The surface that this minibinder covered on a Bacillales thioredoxin combined loops bearing acidic residues and a tryptophan with a helical region of mixed nonpolar and polar side chains. No binding measurements entered this work, and every structure and outcome described here was predicted.

Target sequence: MTNLNEWFEKGLTTKAYQEQMESHKENMEKVYDQFSVPAEDEAFFDQLKAQNLRAIVLTEDWCGDAMMNNPVLLKIAERSGMEVRFILRDSNLELMDQYLTNGKSRAIPIFIFIDQDGNEVAKWGPRAEKVQAFVDEARANLPAKEDPAFKDGQQLMIKQLTAAYTEREDFWHEIYLELKNKLTMVKSVN

Starting binder sequence: ISEKRFRRLMKDPEFREYFINYFKDEVKEKEKELGRELTVKDLYEIMEENEEEFESLLMFYNLR

Predicted starting complex, target first:
Amino acid sequence: MTNLNEWFEKGLTTKAYQEQMESHKENMEKVYDQFSVPAEDEAFFDQLKAQNLRAIVLTEDWCGDAMMNNPVLLKIAERSGMEVRFILRDSNLELMDQYLTNGKSRAIPIFIFIDQDGNEVAKWGPRAEKVQAFVDEARANLPAKEDPAFKDGQQLMIKQLTAAYTEREDFWHEIYLELKNKLTMVKSVN
Amino acid sequence: ISEKRFRRLMKDPEFREYFINYFKDEVKEKEKELGRELTVKDLYEIMEENEEEFESLLMFYNLR
Repeated sequence: MTNLNEWFEKGLTTKAYQEQMESHKENMEKVYDQFSVPAEDEAFFDQLKAQNLRAIVLTEDWCGDAMMNNPVLLKIAERSGMEVRFILRDSNLELMDQYLTNGKSRAIPIFIFIDQDGNEVAKWGPRAEKVQAFVDEARANLPAKEDPAFKDGQQLMIKQLTAAYTEREDFWHEIYLELKNKLTMVKSVN
Repeated sequence: ISEKRFRRLMKDPEFREYFINYFKDEVKEKEKELGRELTVKDLYEIMEENEEEFESLLMFYNLR
């Protein structure tokens, strides 16, 4: 598939994606409800609206990063009139494998921003730099894989990430800032 | 996670090996109980008995 318009049309609407969620639905709703875009950024949203961009989101509901990042994107989309469609990773590996992280990892979520002709104009994901640093530190604190404590350490790490993702408003704002910077660099006219 | 979604995840041989190694004691116990190799449905039953642990495992596996 060589045109992202076809992938966009295959994607789920926000309502359809939310209706099929089995994991993290309440957590995603919490982040959506509690995050607000900065009031001072109206010029950014007006500019973004004029560009008529659309977004494709590679995602799965069990993914904590998707649970946190997707609602931030949705708030940007709401204020700019940008249409968003969701593609489930595990049943759409043809697309996922075109957006590998570091050339090898099927990391999600990935946001793909397309123009009216279906050309990618920007992409972002799977994590803001500040969130990545938090994940790296948590991973570095795990016992060795052979250690009997590894399973308990892994479970604790995931609980810590989930709690931080649903409580740390500074993480949400970093995601917003990175998305704003990425989308501000998209050329409009000139 | 539904059985349909679990079966889709288990089509990835790397994830399937990771799951089996993670739950190796449960797998061995169930094989002994049943007297046969486990099917995907048998593995799904192990997941259902350990849902919270499986959700952790799935999220961790995909942080790579």

The 64-residue binder had three helices. From the first, Arg5 formed salt bridges with target Glu22, Glu60 and Asp61, while the second lay against target Lys151 and Gln154. The third set Leu58 and Asn62 against target Trp62, and Met59, Phe60 and Leu63 against the target's nonpolar helical surface. Each step mutated the best design so far, called the incumbent, and was judged against it.

## Step 1: Tyr22→Phe

Tyr22→Phe, in the second helix, gave a binder likely on par with the incumbent. Both rings rested against target Lys151, and the hydrogen bond to that residue involved the backbone, so it survived removal of the hydroxyl. The starting design was retained.

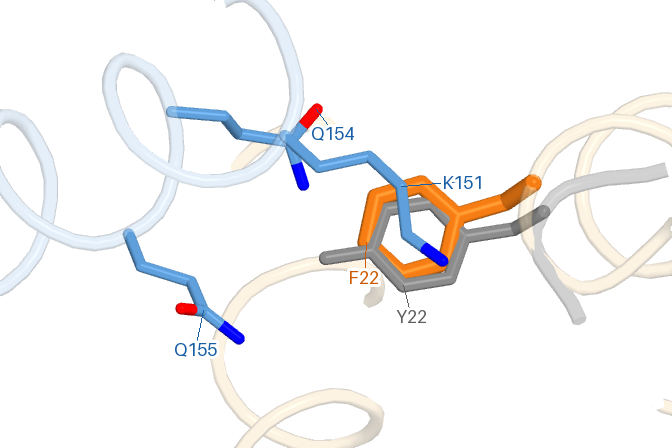
Binder Tyr22→Phe, with the old side chain in gray, the new one in orange, and target Lys151, Gln154 and Gln155 in blue. Throughout, dashed lines are the polar contacts of just the one model drawn; some don't hold up in repeat predictions, and the text doesn't count them.

## Step 2: Arg64→Asn

The Arg64→Asn variant was predicted to be about as able to bind as the incumbent, and was not adopted. The binder's terminal residue lost its backbone hydrogen bond to target Ser105 and only grazed the surface, suggesting that this bond contributed little.

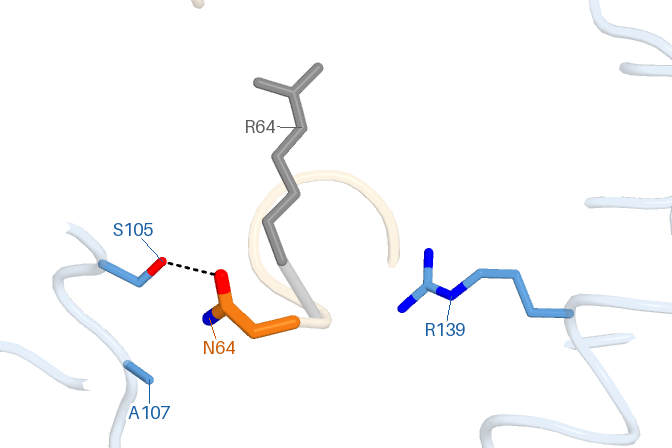
Binder Arg64→Asn beside target Ser105, Ala107 and Arg139.

## Step 3: Tyr18→Asn and Leu58→Trp

Incorporating Tyr18→Asn and Leu58→Trp was expected to reduce affinity sharply. Binder Tyr18, in the second helix, had hydrogen-bonded to target Gln154, and Leu58 had lain against target Trp62. The variant could not be placed reliably on the target, so its contacts offered no explanation, and neither mutation could be singled out.

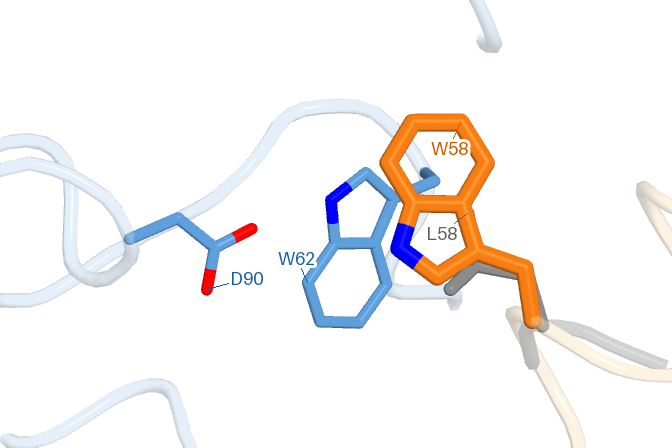
Binder Leu58→Trp with target Trp62 and Asp90.

## Step 4: Tyr22→Arg and Leu58→Phe

After Tyr22→Arg and Leu58→Phe, the modelled interface was plausibly far less stable. Again, no dependable binding geometry emerged. Arginine may have been repelled by target Lys151, where tyrosine had rested, or phenylalanine may have crowded target Trp62.

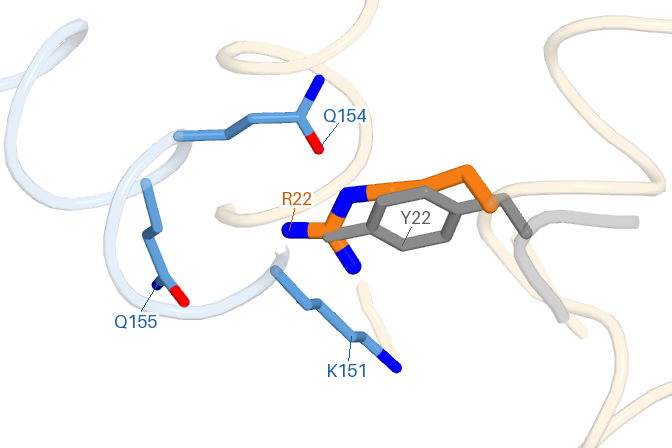
Binder Tyr22→Arg with target Lys151, Gln154 and Gln155.

## Step 5: Glu55→Leu and Met59→Gln

Glu55→Leu and Met59→Gln, in the third helix, gave a likely better binder, which became the incumbent. Met59 had contacted target Gly64, Ile158 and Leu161. Glutamine kept the Ile158 contact, met target Trp62 and hydrogen-bonded to target His24, its amide apparently suiting this partly polar site. Position 55 remained peripheral, brushing target Ser23 and now also Trp62. The contacts pointed to Gln59, although the two contributions were not separated.

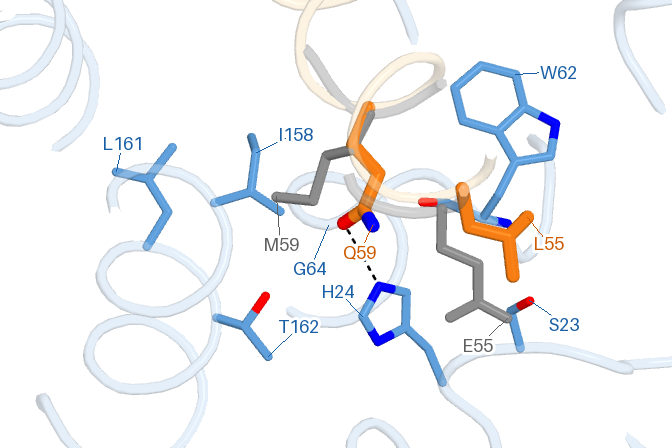
Binder Met59→Gln and Glu55→Leu among target Ser23, His24, Trp62, Gly64, Ile158 and Leu161.

## Step 6: Leu9→Ala

The Leu9→Ala variant was predicted to be less able to bind. In the first helix, leucine had lightly touched target Arg89 and Asp90, whereas alanine reached only Asp90. Binder Tyr22 and Ser56 also lost hydrogen bonds to target Gln155, so leucine's bulk may have helped to seat the binder.

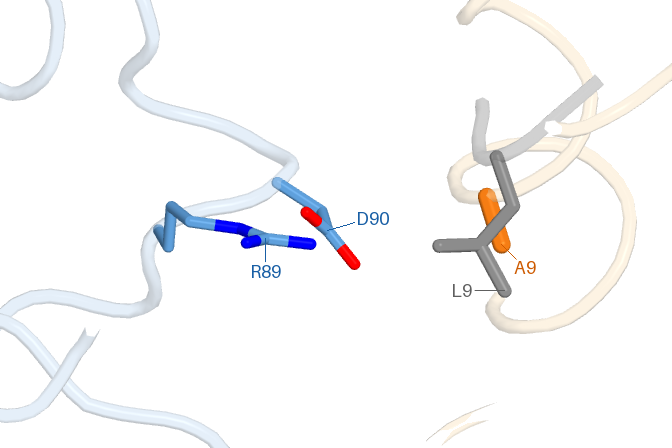
Binder Leu9→Ala near target Arg89 and Asp90.

## Step 7: Arg5→Leu and Leu9→Tyr

Introducing Arg5→Leu and Leu9→Tyr was expected to lower affinity greatly. Leu5 rested against target Asp90 and Tyr9 hydrogen-bonded to it, but the salt bridges to target Glu22, Glu60 and Asp61 disappeared. Leaving that acidic cluster without a positive partner was the probable cost, though tyrosine may have added to it.

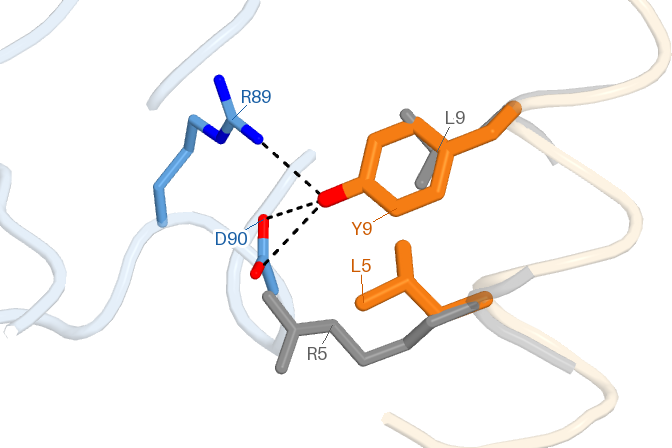
Binder Arg5→Leu and Leu9→Tyr near target Arg89 and Asp90, with the old binder superimposed on the new pose.

## Step 8: Leu58→Met

With Leu58→Met, the computed interface was plausibly less stable. Methionine still lay against target Trp62, while binder Asn62 exchanged its hydrogen bond to target Arg89 for others to Ile108 and Arg127. These changes did not clearly explain the loss, but branched leucine may have fitted the indole ring better than flexible methionine did.

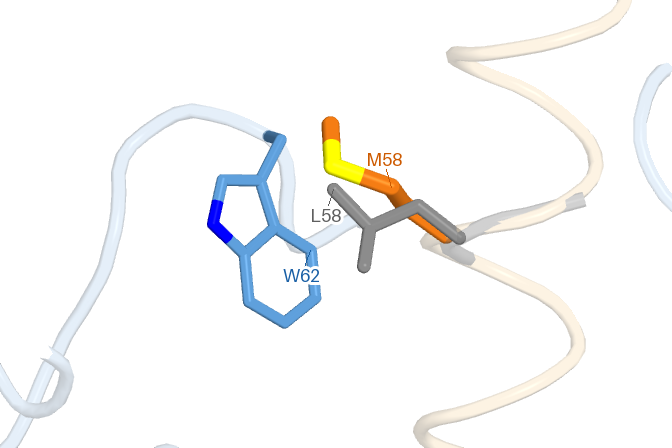
Binder Leu58→Met beside target Trp62.

## Step 9: Leu9→Asp

Leu9→Asp yielded what was likely a far poorer binder than the incumbent. A light nonpolar contact gave way to a carboxylate close to target Asp90. Repulsion between like charges would explain why the penalty exceeded that of alanine.

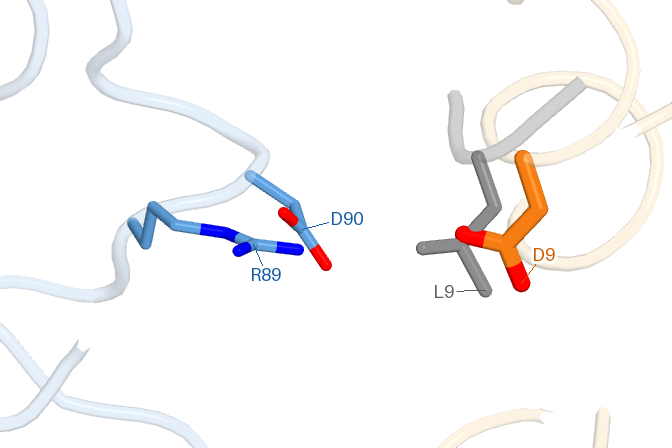
Binder Leu9→Asp near target Arg89 and Asp90.

## Step 10: Arg8→Tyr

The Arg8→Tyr variant was predicted to be better able to bind, and it became the incumbent. In the preceding incumbent, Arg8 of the first helix had contacted target Ser91. Tyrosine covered both Asp90 and Ser91, and binder Leu9 now also settled against target Asp90. A broad, rigid ring seemed to suit this loop, despite the loss of hydrogen bonds to target Gln155 elsewhere.

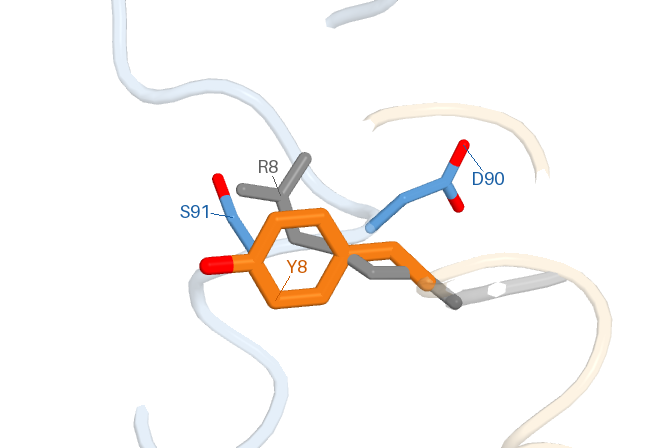
Binder Arg8→Tyr beside target Asp90 and Ser91.

## Step 11: Tyr8→Arg and Glu53→Leu

Incorporating Tyr8→Arg and Glu53→Leu was expected to reduce affinity. Arginine still reached target Asp90 and Ser91, and leucine in the third helix met target Gln155 as glutamate had. However, packing was lost between binder Leu9 and target Asp90, and between binder Gln59 and target Trp62. The result agreed with a preference for Tyr8, leaving the effect of Leu53 unresolved.

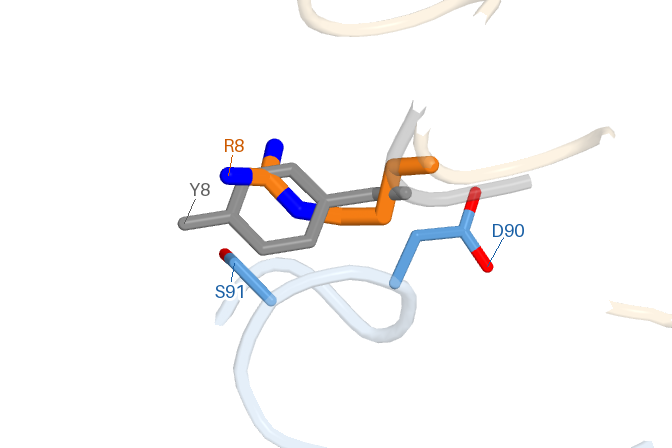
Binder Tyr8→Arg beside target Asp90 and Ser91.

## Step 12: Phe15→Met and Phe60→Leu

After Phe15→Met and Phe60→Leu, the predicted interface was plausibly less stable. Phe60 had nestled among target Leu142, Phe150, Gln154, Met157 and Ile158, but the smaller leucine reached only Gln154 and Ile158, probably underfilling the pocket. Binder Gln59 also lost its bond to target His24. Position 15, in the second helix, made no lasting target contact in either form, although an effect on the fold remained possible.

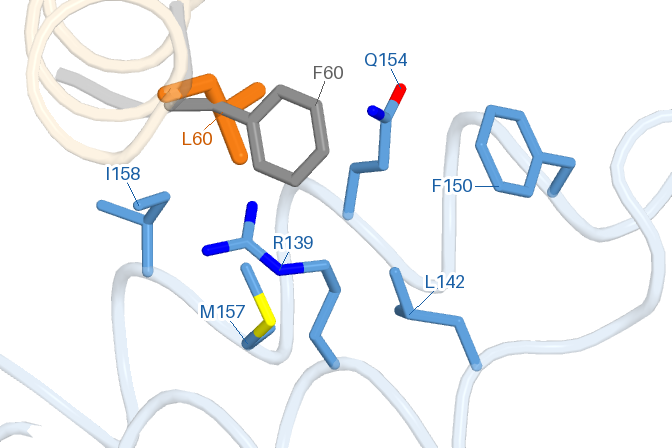
Binder Phe60→Leu among target Leu142, Phe150, Gln154, Met157 and Ile158.

## Step 13: Lys11→Arg and Leu34→Asn

Lys11→Arg and Leu34→Asn left the binder likely on par with the incumbent, which was retained. These positions, in the first and second helices respectively, did not engage the target consistently before or after mutation, which presumably explained the tolerance.

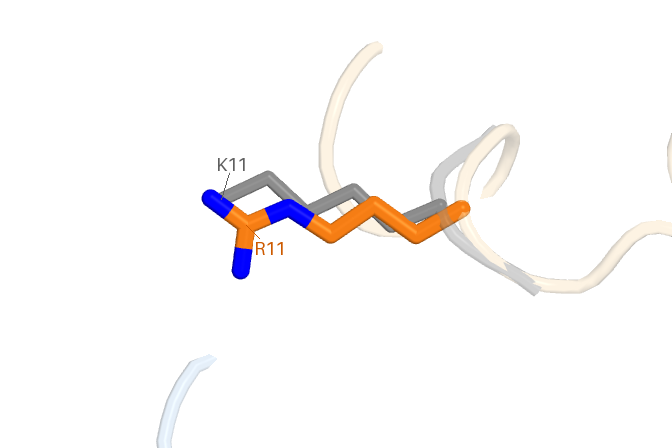
Binder Lys11→Arg, with no target residue near enough to be drawn.

## Step 14: Gln59→Trp and Leu63→Glu

The variant carrying Gln59→Trp and Leu63→Glu was predicted to be far less able to bind. Trp59 gave up the bond to target His24 and lay against target Val135, Met157, Ile158 and Leu161. Glu63 lost leucine's contacts with target Val135 and Leu161, and formed salt bridges with target Arg127 and Arg139 while approaching target Asp65. The new bridges apparently could not offset that repulsion and the lost contacts, though either mutation might have dominated.

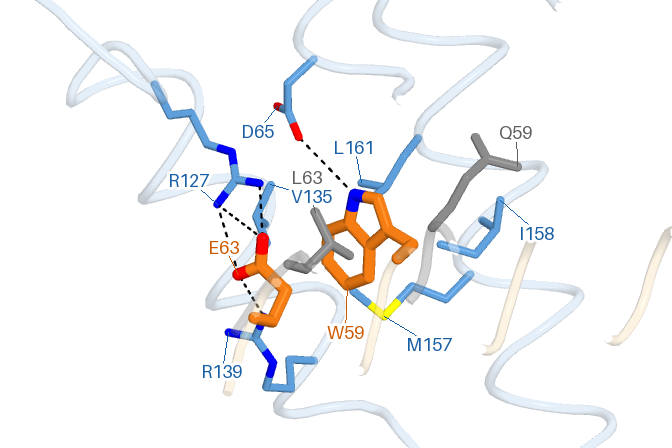
Binder Gln59→Trp and Leu63→Glu among target Asp65, Arg127, Val135, Arg139, Met157, Ile158 and Leu161.

## Step 15: Leu63→Pro

Introducing Leu63→Pro was expected to weaken binding severely. The residue left target Val135 and Leu161 for Ser105, and the binder shifted on the target. Proline lacks both leucine's reach and a backbone amide hydrogen, so it probably removed a nonpolar anchor and disturbed the end of the third helix.

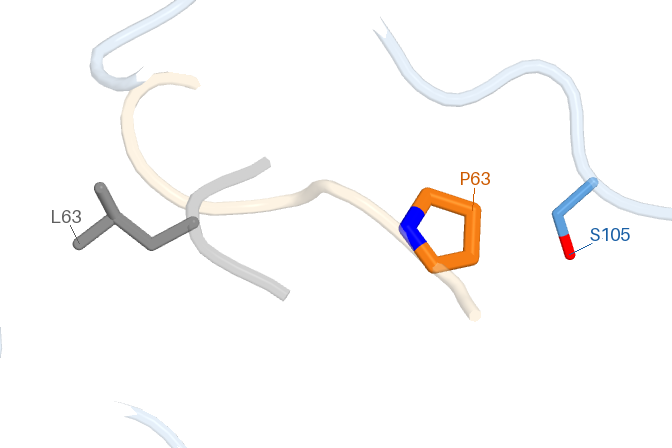
Binder Leu63→Pro near target Ser105, with the old binder superimposed on the new pose.

## Step 16: Arg5→Lys and Phe15→Met

With Arg5→Lys and Phe15→Met, the modelled interface was plausibly less stable. Lysine kept the salt bridges to target Glu60 and Asp61 but lost Glu22, suggesting that arginine's wider guanidinium group spanned the cluster better. Met15 again made no persistent target contact, but it was never tested alone and could have contributed.

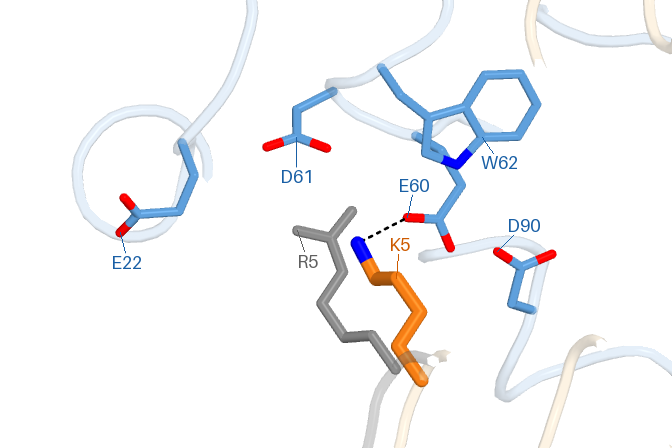
Binder Arg5→Lys with target Glu22, Glu60 and Asp61.

## Step 17: Arg5→Pro and Leu57→Phe

Arg5→Pro and Leu57→Phe produced what was likely a much poorer binder. Pro5 lost all of arginine's salt bridges, merely brushed target Asp90 and may have distorted the first helix. Position 57, in the third helix, only grazed target Gln154 in either form, making proline the more probable cause.

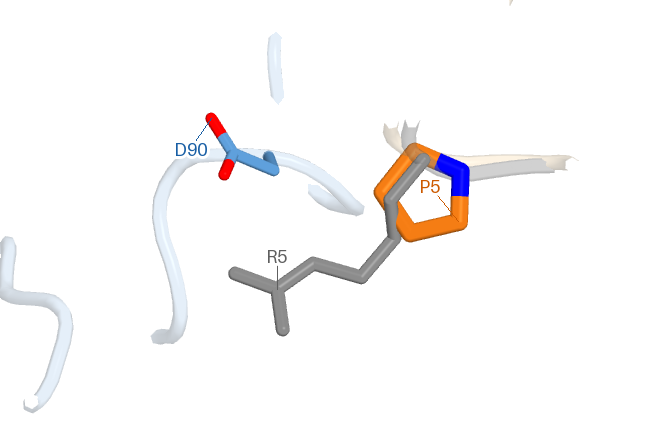
Binder Arg5→Pro near target Asp90, with the old binder superimposed on the new pose.

## The resulting design

The best design overall was that of step 10, which carried Arg8→Tyr, Glu55→Leu and Met59→Gln. It was predicted to bind far better than the starting design, and its interface was modelled with confidence.

Final binder sequence: ISEKRFRYLMKDPEFREYFINYFKDEVKEKEKELGRELTVKDLYEIMEENEEEFLSLLQFYNLR

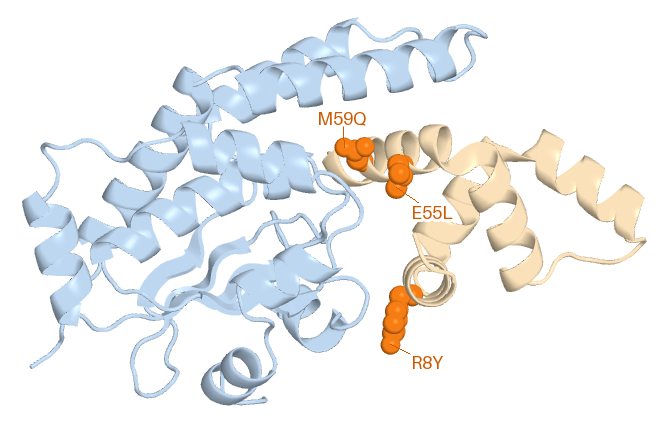
The final complex, with the target in pale blue, the binder in pale orange and the side chains that differ from the start as orange spheres.

In the binder's first helix, the predictions favored arginine at position 5 facing target Glu22, Glu60 and Asp61, with tyrosine at 8 and leucine at 9 against the target's Asp90 loop. In the third helix, they favored leucine at 58 on target Trp62, phenylalanine at 60 in the pocket around target Phe150 and Ile158, and leucine at 63 against target Val135 and Leu161. Glutamine at 59, within hydrogen-bonding reach of target His24, was preferred in combination with leucine at 55. Binder positions 11, 34 and 64 tolerated the mutations tried, and position 22 accepted phenylalanine.

The predictions argued most directly against alanine or an acidic residue at binder position 9, methionine at 58 and proline at 63. Evidence from paired mutations also counted against replacing Arg5, shrinking Phe60, placing aromatic rings at 58 or 59, and bringing a carboxylate at 63 close to target Asp65.